Nanobody variants against Rhizobium meliloti protein R02472

The target, uncharacterized protein R02472: MRAAAPALSLLLCCTAPANAQQPEPDCRKAVSQMDLNICADQDYRAADAELNKTYRLVVAAMQATDKELGDIDAAYAGALEALKKAQRAWIGYRDGQCELAGFEARGGSMEPMLVSGCLAELTRKRTAELKELMESAEN

The starting nanobody binder: QLQLVESGGGLVQAGGSMRLSCAASGSISDYKMGWHRQAPGKQRELVAAIVGDVTDYDDSVKGRFTISRDNTKNTVYLQMNSLKVEDTAVYYCARIDLSDGGRYYWGQGTQVTVSS

Structure prediction before any mutation:
């Protein structure tokens, strides 16, 4: 006797974004630890997005610098490589420093807030440094 | 630099009451303020927070603890009633300012010890 007919698998996809299923807190009024953690993460994500936008502009500026100098002498190019080296080292510094910032609350519900707050602060400082580089390149 | 100074801690018997104060060296009126505690062998945890008239409490202290503030004195209070041995901790006042680059300003803490 043959096996039963194949059941039609209804692919019920629950891929709705987490934000669509969970209301965002009003971060001006956030006072619970859960809401403070969410708001600190949102602040970091905003700082990271601004850094990434600024970094792309600085990459373009360093590519133009390398073309101009490389047209004089190929050995003079290297600004983009130096920028990438600096950014990789800075990421390592940021991540380590902010892991340390969470240790006052290690293993507790406040730890993510302390880590995210540190990440946002350092990321904004880096964005300011990169904007200064881009302003110099635009002269 | 903002300075936060906690006071009012000490020894109290279980079932007793105690009021903590936190004096700030600058304005607190537009900021989130919190009371945190760290019990022996535990991580620091938020106990109560206030911004404007909005408050929240850890479940373990709801109905027993009340956070309040006096903006004219730049002072935050924690009224603790029906104290339990489990409330024994160092209590810290903090300004919680996530919109200013995630800065967190701490006091030095005040010891609360609840004996049975």
């Amino acid at each position: 006797m043959r096996a039963a007919a194949p059941a039609l698998s209804l692919l019920l996809c629950c891929t709705a974004p987490a934000n669509a299923q969970q209301p965002e807190p009003d971060c001006r009024k956030a006072v619970s630890q859960m809401d403070l953690n969410i708001c600190a993460d949102q602040d970091y994500r905003a700082a990271d997005a601004e850094l990434n936008k600024t970094y792309r502009l600085v990459v373009a500026a360093m590519q133009a610098t390398d073309k101009e100098l490389g047209d004089i002498d190929a050995a003079y190019a290297g600004a983009l490589e130096a920028l990438k080296k600096a950014q990789r080292a800075w990421i390592g510094y940021r991540d380590g420093q902010c892991e340390l910032a969470g240790f006052e609350a290690r293993g507790g519900s406040m730890e993510p807030m302390l880590v995210s707050g540190c990440l946002a602060e350092l990321t904004r400082k880096r964005t300011a440094e990169l904007k200064e580089l881009m302003e110099s390149a635009e002269n | 630099q903002l300075q936060l100074v906690e006071s009012g801690g000490g020894l109290v018997q279980a079932g007793g009451s105690m009021r903590l104060s936190c004096a700030a060296s600058g304005s607190i009126s537009d900021y989130k303020m919190g009371w945190h505690r760290q019990a022996p062998g535990k991580q620091r945890e938020l106990v109560a927070a206030i911004v404007g008239d909005v408050t929240d409490y850890d479940d373990s202290v709801k109905g027993r603890f009340t956070i309040s503030r006096d903006n004219t004195k730049n002072t935050v209070y924690l009224q603790m009633n029906s104290l339990k041995v489990e409330d024994t901790a160092v209590y810290y006042c903090a300004r919680i300012d996530l919109s200013d680059g995630g800065r967190y300003y701490w006091g030095q803490g005040t010891q609360v010890t609840v004996s049975s």

The site spans two stretches of the target. One runs from a loop at C27 to S32 into a helix bearing L36, C39, A40 and D43. The other, largely helical, includes M110, M113, L114 and R124. Numbering is sequential along each chain and follows no antibody scheme. Nothing here is measured: every structure and outcome is a model's prediction.

1. Q: Binder D56, in CDR2, rests against target V31 and S32. Relative to the running best, for now the starting design, is the D56->G mutant predicted to bind tighter or looser?
A: Neither; predicted affinity is about the same, and the swap is not kept. G56 only grazes target V31, while several contacts shift elsewhere. The aspartate side chain seems to contribute little.

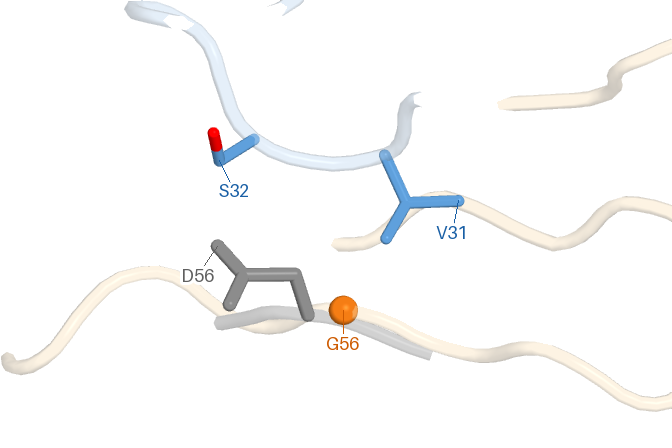
D56->G beside target V31 and S32, with the old side chain gray, the new one orange and target residues blue. Throughout, dashed lines are the polar contacts of just the one model drawn; the description keeps to bonds found in a majority of the models.

2. Q: Binder K32, in CDR1, hydrogen-bonds to the backbone of target C27, and binder L98, in CDR3, lies against target L36 and A40. If we make K32->G and L98->V, do we lose predicted affinity?
A: Yes, predicted affinity falls, and both swaps are dropped. The model cannot place this mutant reliably, so there are no contacts to read. Glycine may make CDR1 too flexible, but the two effects are not separated.

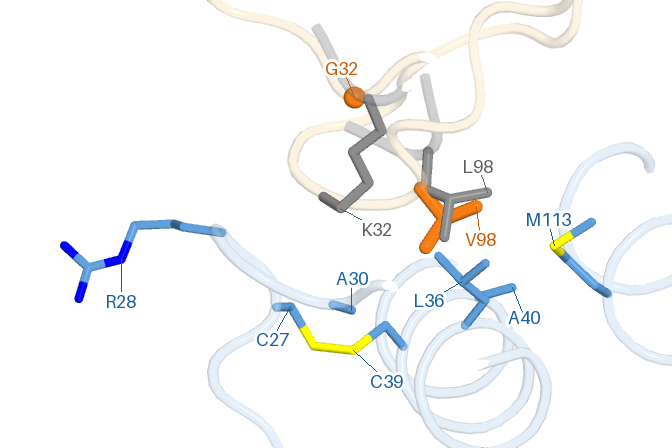
K32->G and L98->V, with target residues including C27, L36 and A40.

3. Q: In CDR3, binder D97 has no steady target contact, and binder G102 just brushes target D43 and G117. True or false: the mutant with D97->V and G102->A is predicted to bind less tightly than the running best.
A: False; it is predicted to bind far more tightly and becomes the running best. A102 settles against target A40 and M113, and V97 grazes that methionine. New backbone hydrogen bonds join binder K32 to target R28 and binder D100 to target D43. The added methyl may fill a small nonpolar gap, and either swap may steady the loop; neither can be credited alone.

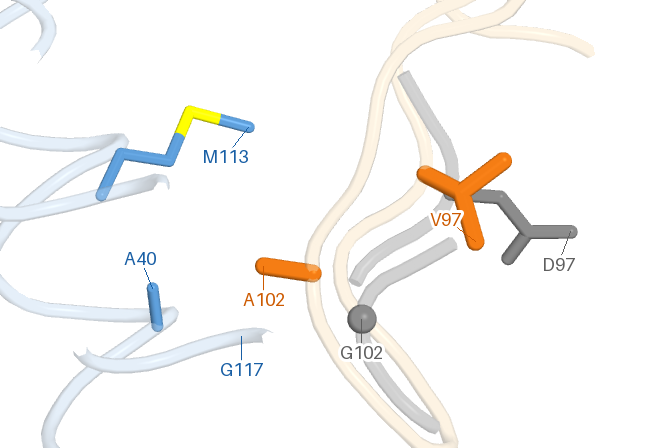
D97->V and G102->A, with target A40, M113 and G117.

4. Q: Binder I96, in CDR3, sits against target L36. Is the I96->L mutant a tighter or a looser predicted binder than the running best?
A: Far looser in the model, so I96 stays. Leucine still meets target L36 and also reaches M113, but binder D100 and G101 lose their backbone hydrogen bonds to target D43, and binder L98 leaves target C39. Isoleucine branches closer to the backbone, which may hold CDR3 in the shape those contacts need.

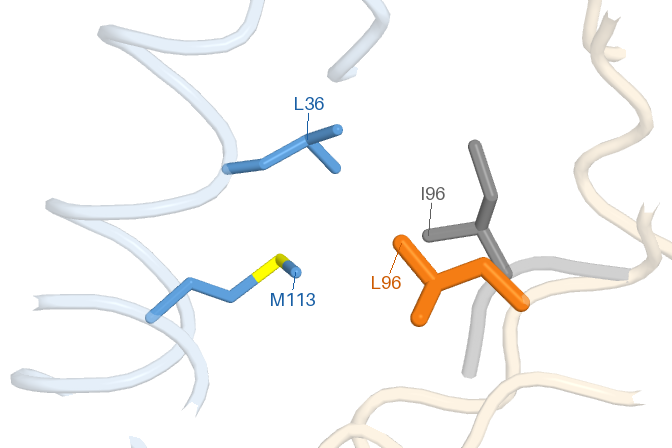
I96->L, with target L36 and M113.

5. Q: Binder K32 now hydrogen-bonds to the target backbone at C27, R28 and A30 and leans on A30 and L36. Binder L98 touches target C27, L36 and C39. Do K32->A and L98->V cost predicted affinity?
A: No, predicted affinity holds about level, and the running best stands. A32 scarcely reaches target A30, V98 retains target L36 and C39, and binder R103 gains a salt bridge to target E121. The lysine's bonds appear dispensable, or their loss is offset. Alanine may be safer than the glycine of mutant 2, although CDR3 has also changed since then.

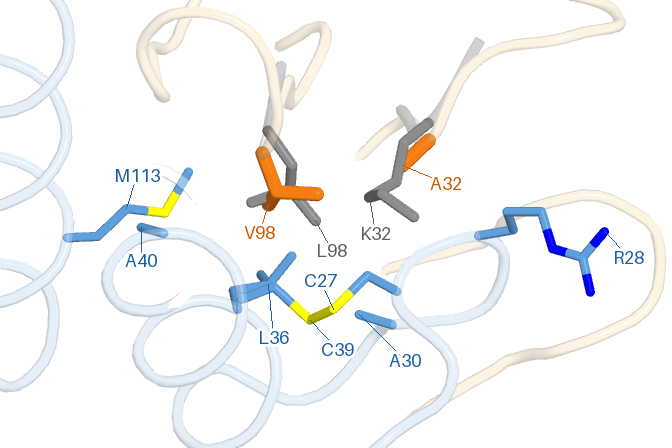
K32->A and L98->V, with target residues including A30, L36 and C39.

6. Q: Binder D56 touches target V31 and S32, and binder D100 makes a backbone hydrogen bond to target D43. True or false: D56->Y with D100->N weakens predicted binding.
A: False; predicted binding is roughly equal, and neither swap is carried forward. Both new residues keep those contacts. A backbone bond needs no particular side chain, which probably explains why asparagine serves, and position 56 again looks tolerant.

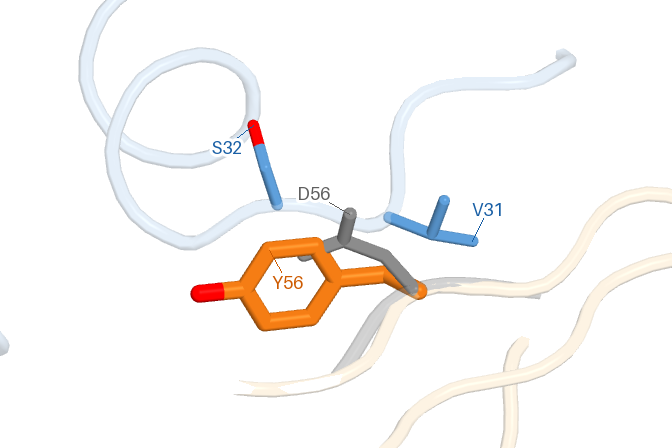
D56->Y, with target V31 and S32.

7. Q: Binder K32 bonds to the target backbone at C27, R28 and A30, while binder A49, in CDR2, touches target V31. Do K32->E and A49->I make predicted binding tighter or looser?
A: Far looser, by prediction, and both are discarded. No dependable pose emerges. Glutamate cannot donate hydrogen bonds to backbone carbonyls and may repel them, while isoleucine may crowd target V31. Either or both could be responsible.

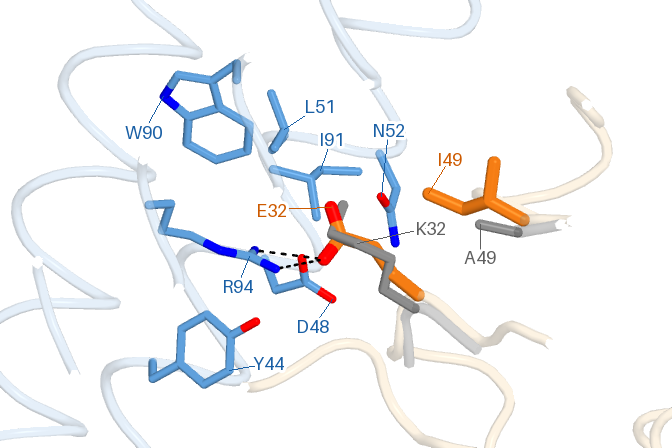
K32->E and A49->I, with the old binder overlaid on the new pose and target residues including Y44, W90 and R94.

8. Q: In CDR2, binder V51 lies against target K29 and V31, and binder D56 against target V31 and S32. If we make V51->Y and D56->I, do we lose predicted affinity?
A: Yes, predicted affinity falls sharply, and the running best stands. I56 keeps the old contacts, but Y51 trades target V31 for R28, and binder K32 loses its hold on target R28 and L36. Since position 56 accepts glycine and tyrosine, the bulky ring at 51 is the likelier cause, though it is not tested alone.

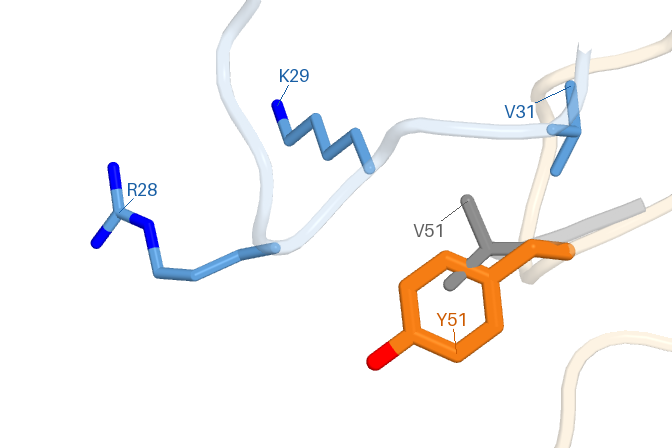
V51->Y, with target R28, K29 and V31.

9. Q: Binder L98 contacts target C27, L36 and C39. True or false: the L98->I mutant is expected to bind less tightly than the running best.
A: False; it is expected to bind slightly more tightly and becomes the running best. I98 keeps target L36 and C39 but gives up C27, so the contacts do not explain the small gain.

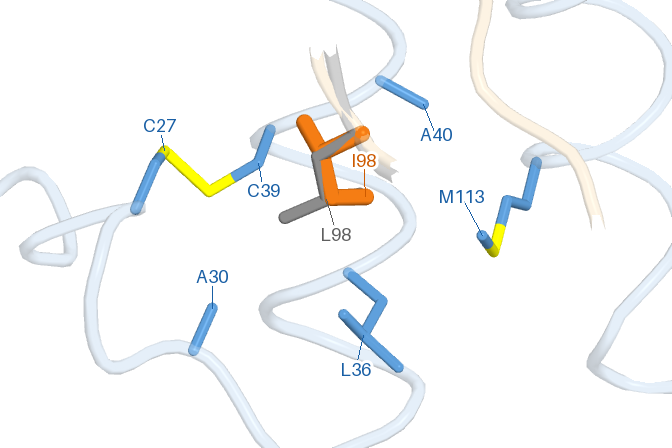
L98->I, with target residues including C27, L36 and C39.

10. Q: Binder I98 rests on target L36 and C39, and binder S99 skims target D43. With I98->V and S99->D, is predicted binding tighter or looser?
A: Tighter, the model predicts, and both swaps enter the running best. V98 meets the same two residues and D99 still only skims target D43, so the contacts leave the gain unexplained. A better-set CDR3 is one possibility, with neither swap's share known.

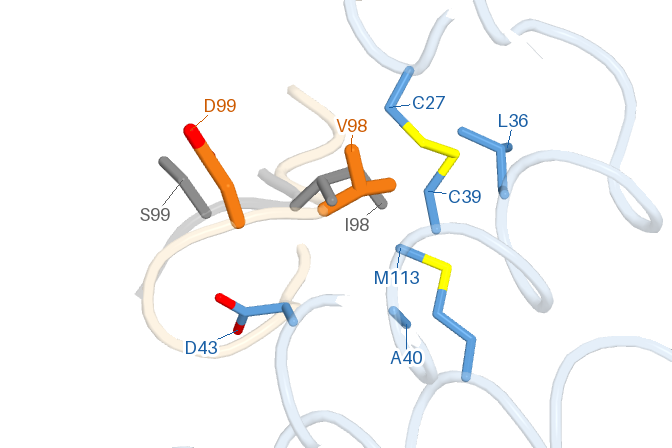
I98->V and S99->D, with target residues including L36, C39 and D43.

11. Q: In CDR3, binder G101 makes a backbone hydrogen bond to target D43, and binder Y104 covers target M110, M113 and L114. Do we lose predicted affinity with G101->N and Y104->L?
A: No, predicted affinity is roughly kept, and the running best is unchanged. N101 preserves the bond, touches target A120 and E121, and hydrogen-bonds to target R124 and the E121 backbone. L104, however, reaches only target M113, binder A102 loses that methionine, and binder D100 loses a salt bridge to target R124. Polar gains may be cancelling these losses.

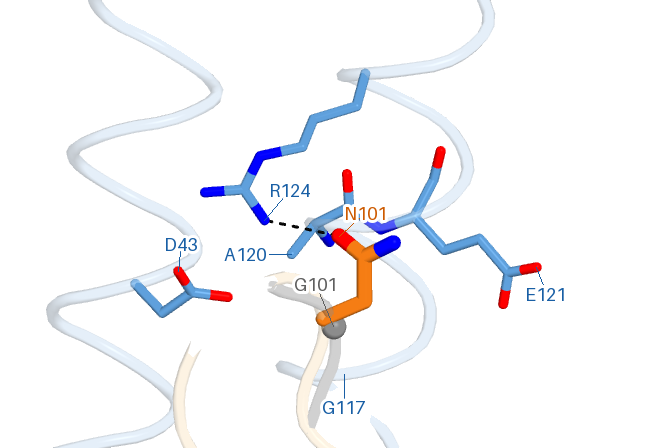
G101->N, with target D43, G117, A120, E121 and R124.

12. Q: Binder I96 touches target L36, and binder D100 has a backbone bond to target D43 and a salt bridge to target R124. True or false: I96->F with D100->Y loosens predicted binding.
A: True; predicted binding is far weaker, and neither swap is kept. F96 still meets target L36. Y100 keeps the backbone bond and lies against target R124, without the charge pairing. Mutant 4 suggests that replacing I96 is costly in itself, though the tyrosine may contribute.

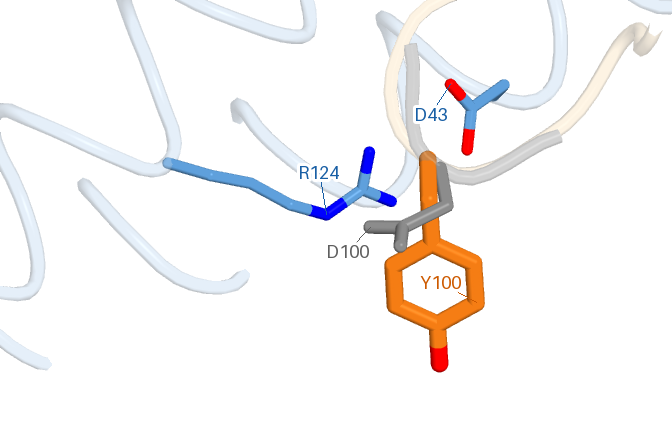
D100->Y, with target D43 and R124.

13. Q: Binder K32 bonds to the target backbone at C27, R28 and A30 and touches L36; binder Y104 covers target M110, M113 and L114. Is the mutant with K32->R and Y104->F predicted to be tighter or looser?
A: Neither; predicted affinity about matches the running best, which stays. R32 bonds to the same backbone positions and F104 covers the same patch, although binder D100 loses its salt bridge and sits near the like charge of target D43. Arginine seems an adequate donor, and the tyrosine hydroxyl looks unnecessary.

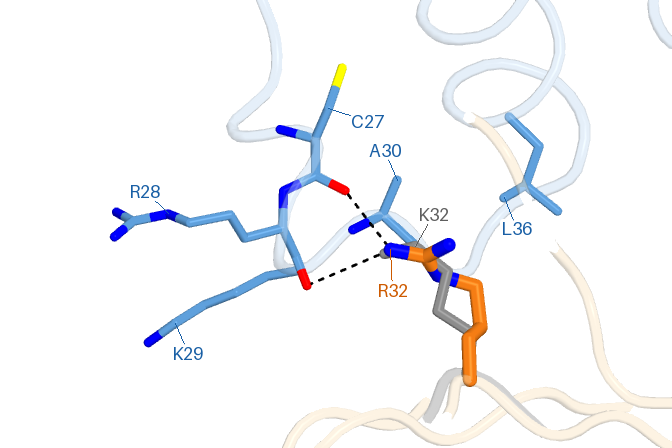
K32->R, with target C27, R28, K29, A30 and L36.

14. Q: Binder A102 sits against target A40 and M113. If we make A102->E, do we lose predicted affinity?
A: Yes, predicted affinity drops steeply, so A102 stays. The model finds no trustworthy placement for this mutant. A long, charged side chain probably cannot fit the small nonpolar space that alanine occupies.

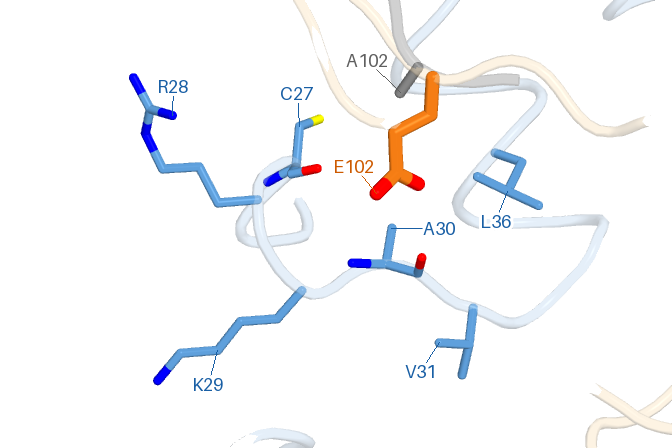
A102->E, with the old binder overlaid on the new pose and target C27 to V31 and L36.

The best design overall is mutant 10: QLQLVESGGGLVQAGGSMRLSCAASGSISDYKMGWHRQAPGKQRELVAAIVGDVTDYDDSVKGRFTISRDNTKNTVYLQMNSLKVEDTAVYYCARIVVDDGARYYWGQGTQVTVSS

It differs from the start by D97->V, L98->V, S99->D and G102->A, and is predicted to bind far more tightly, with a confidently modelled interface.

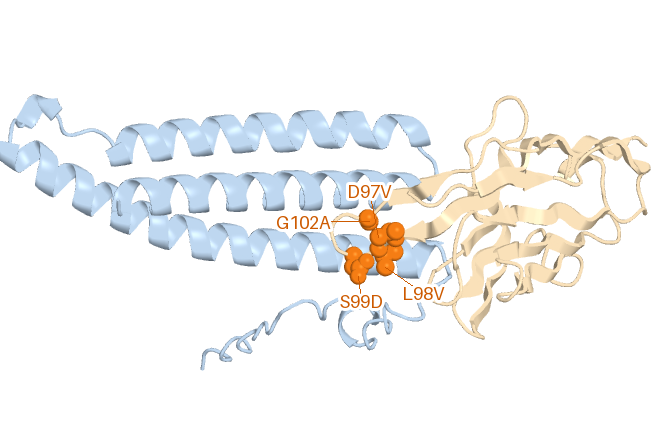
The final complex, with the target pale blue, the binder pale orange and side chains that differ from the start as orange spheres.

The predictions favor a CDR3 that lays compact nonpolar side chains on the target's helices: isoleucine at 96 against target L36, valine or isoleucine at 98 against target L36 and C39, and alanine at 102 against target A40 and M113. Binder V97 and D99 belong to favorable pairs but hardly touch the target. The binder backbone at 100 and 101 bonds to target D43, and an aromatic ring at binder 104 covers target M110, M113 and L114, with framework W106 also on target M110.

At the target's C27 to S32 loop, the predictions favor keeping binder A49 and V51 against target V31. Lysine or arginine at binder 32 supplies hydrogen bonds, though alanine is tolerated alongside V98, and binder 56 is permissive. They argue against leucine at binder 96 and glutamate at 102 and, less certainly because these swaps come paired, against glycine or glutamate at 32 and bulkier residues at 49, 51, 96 or 100.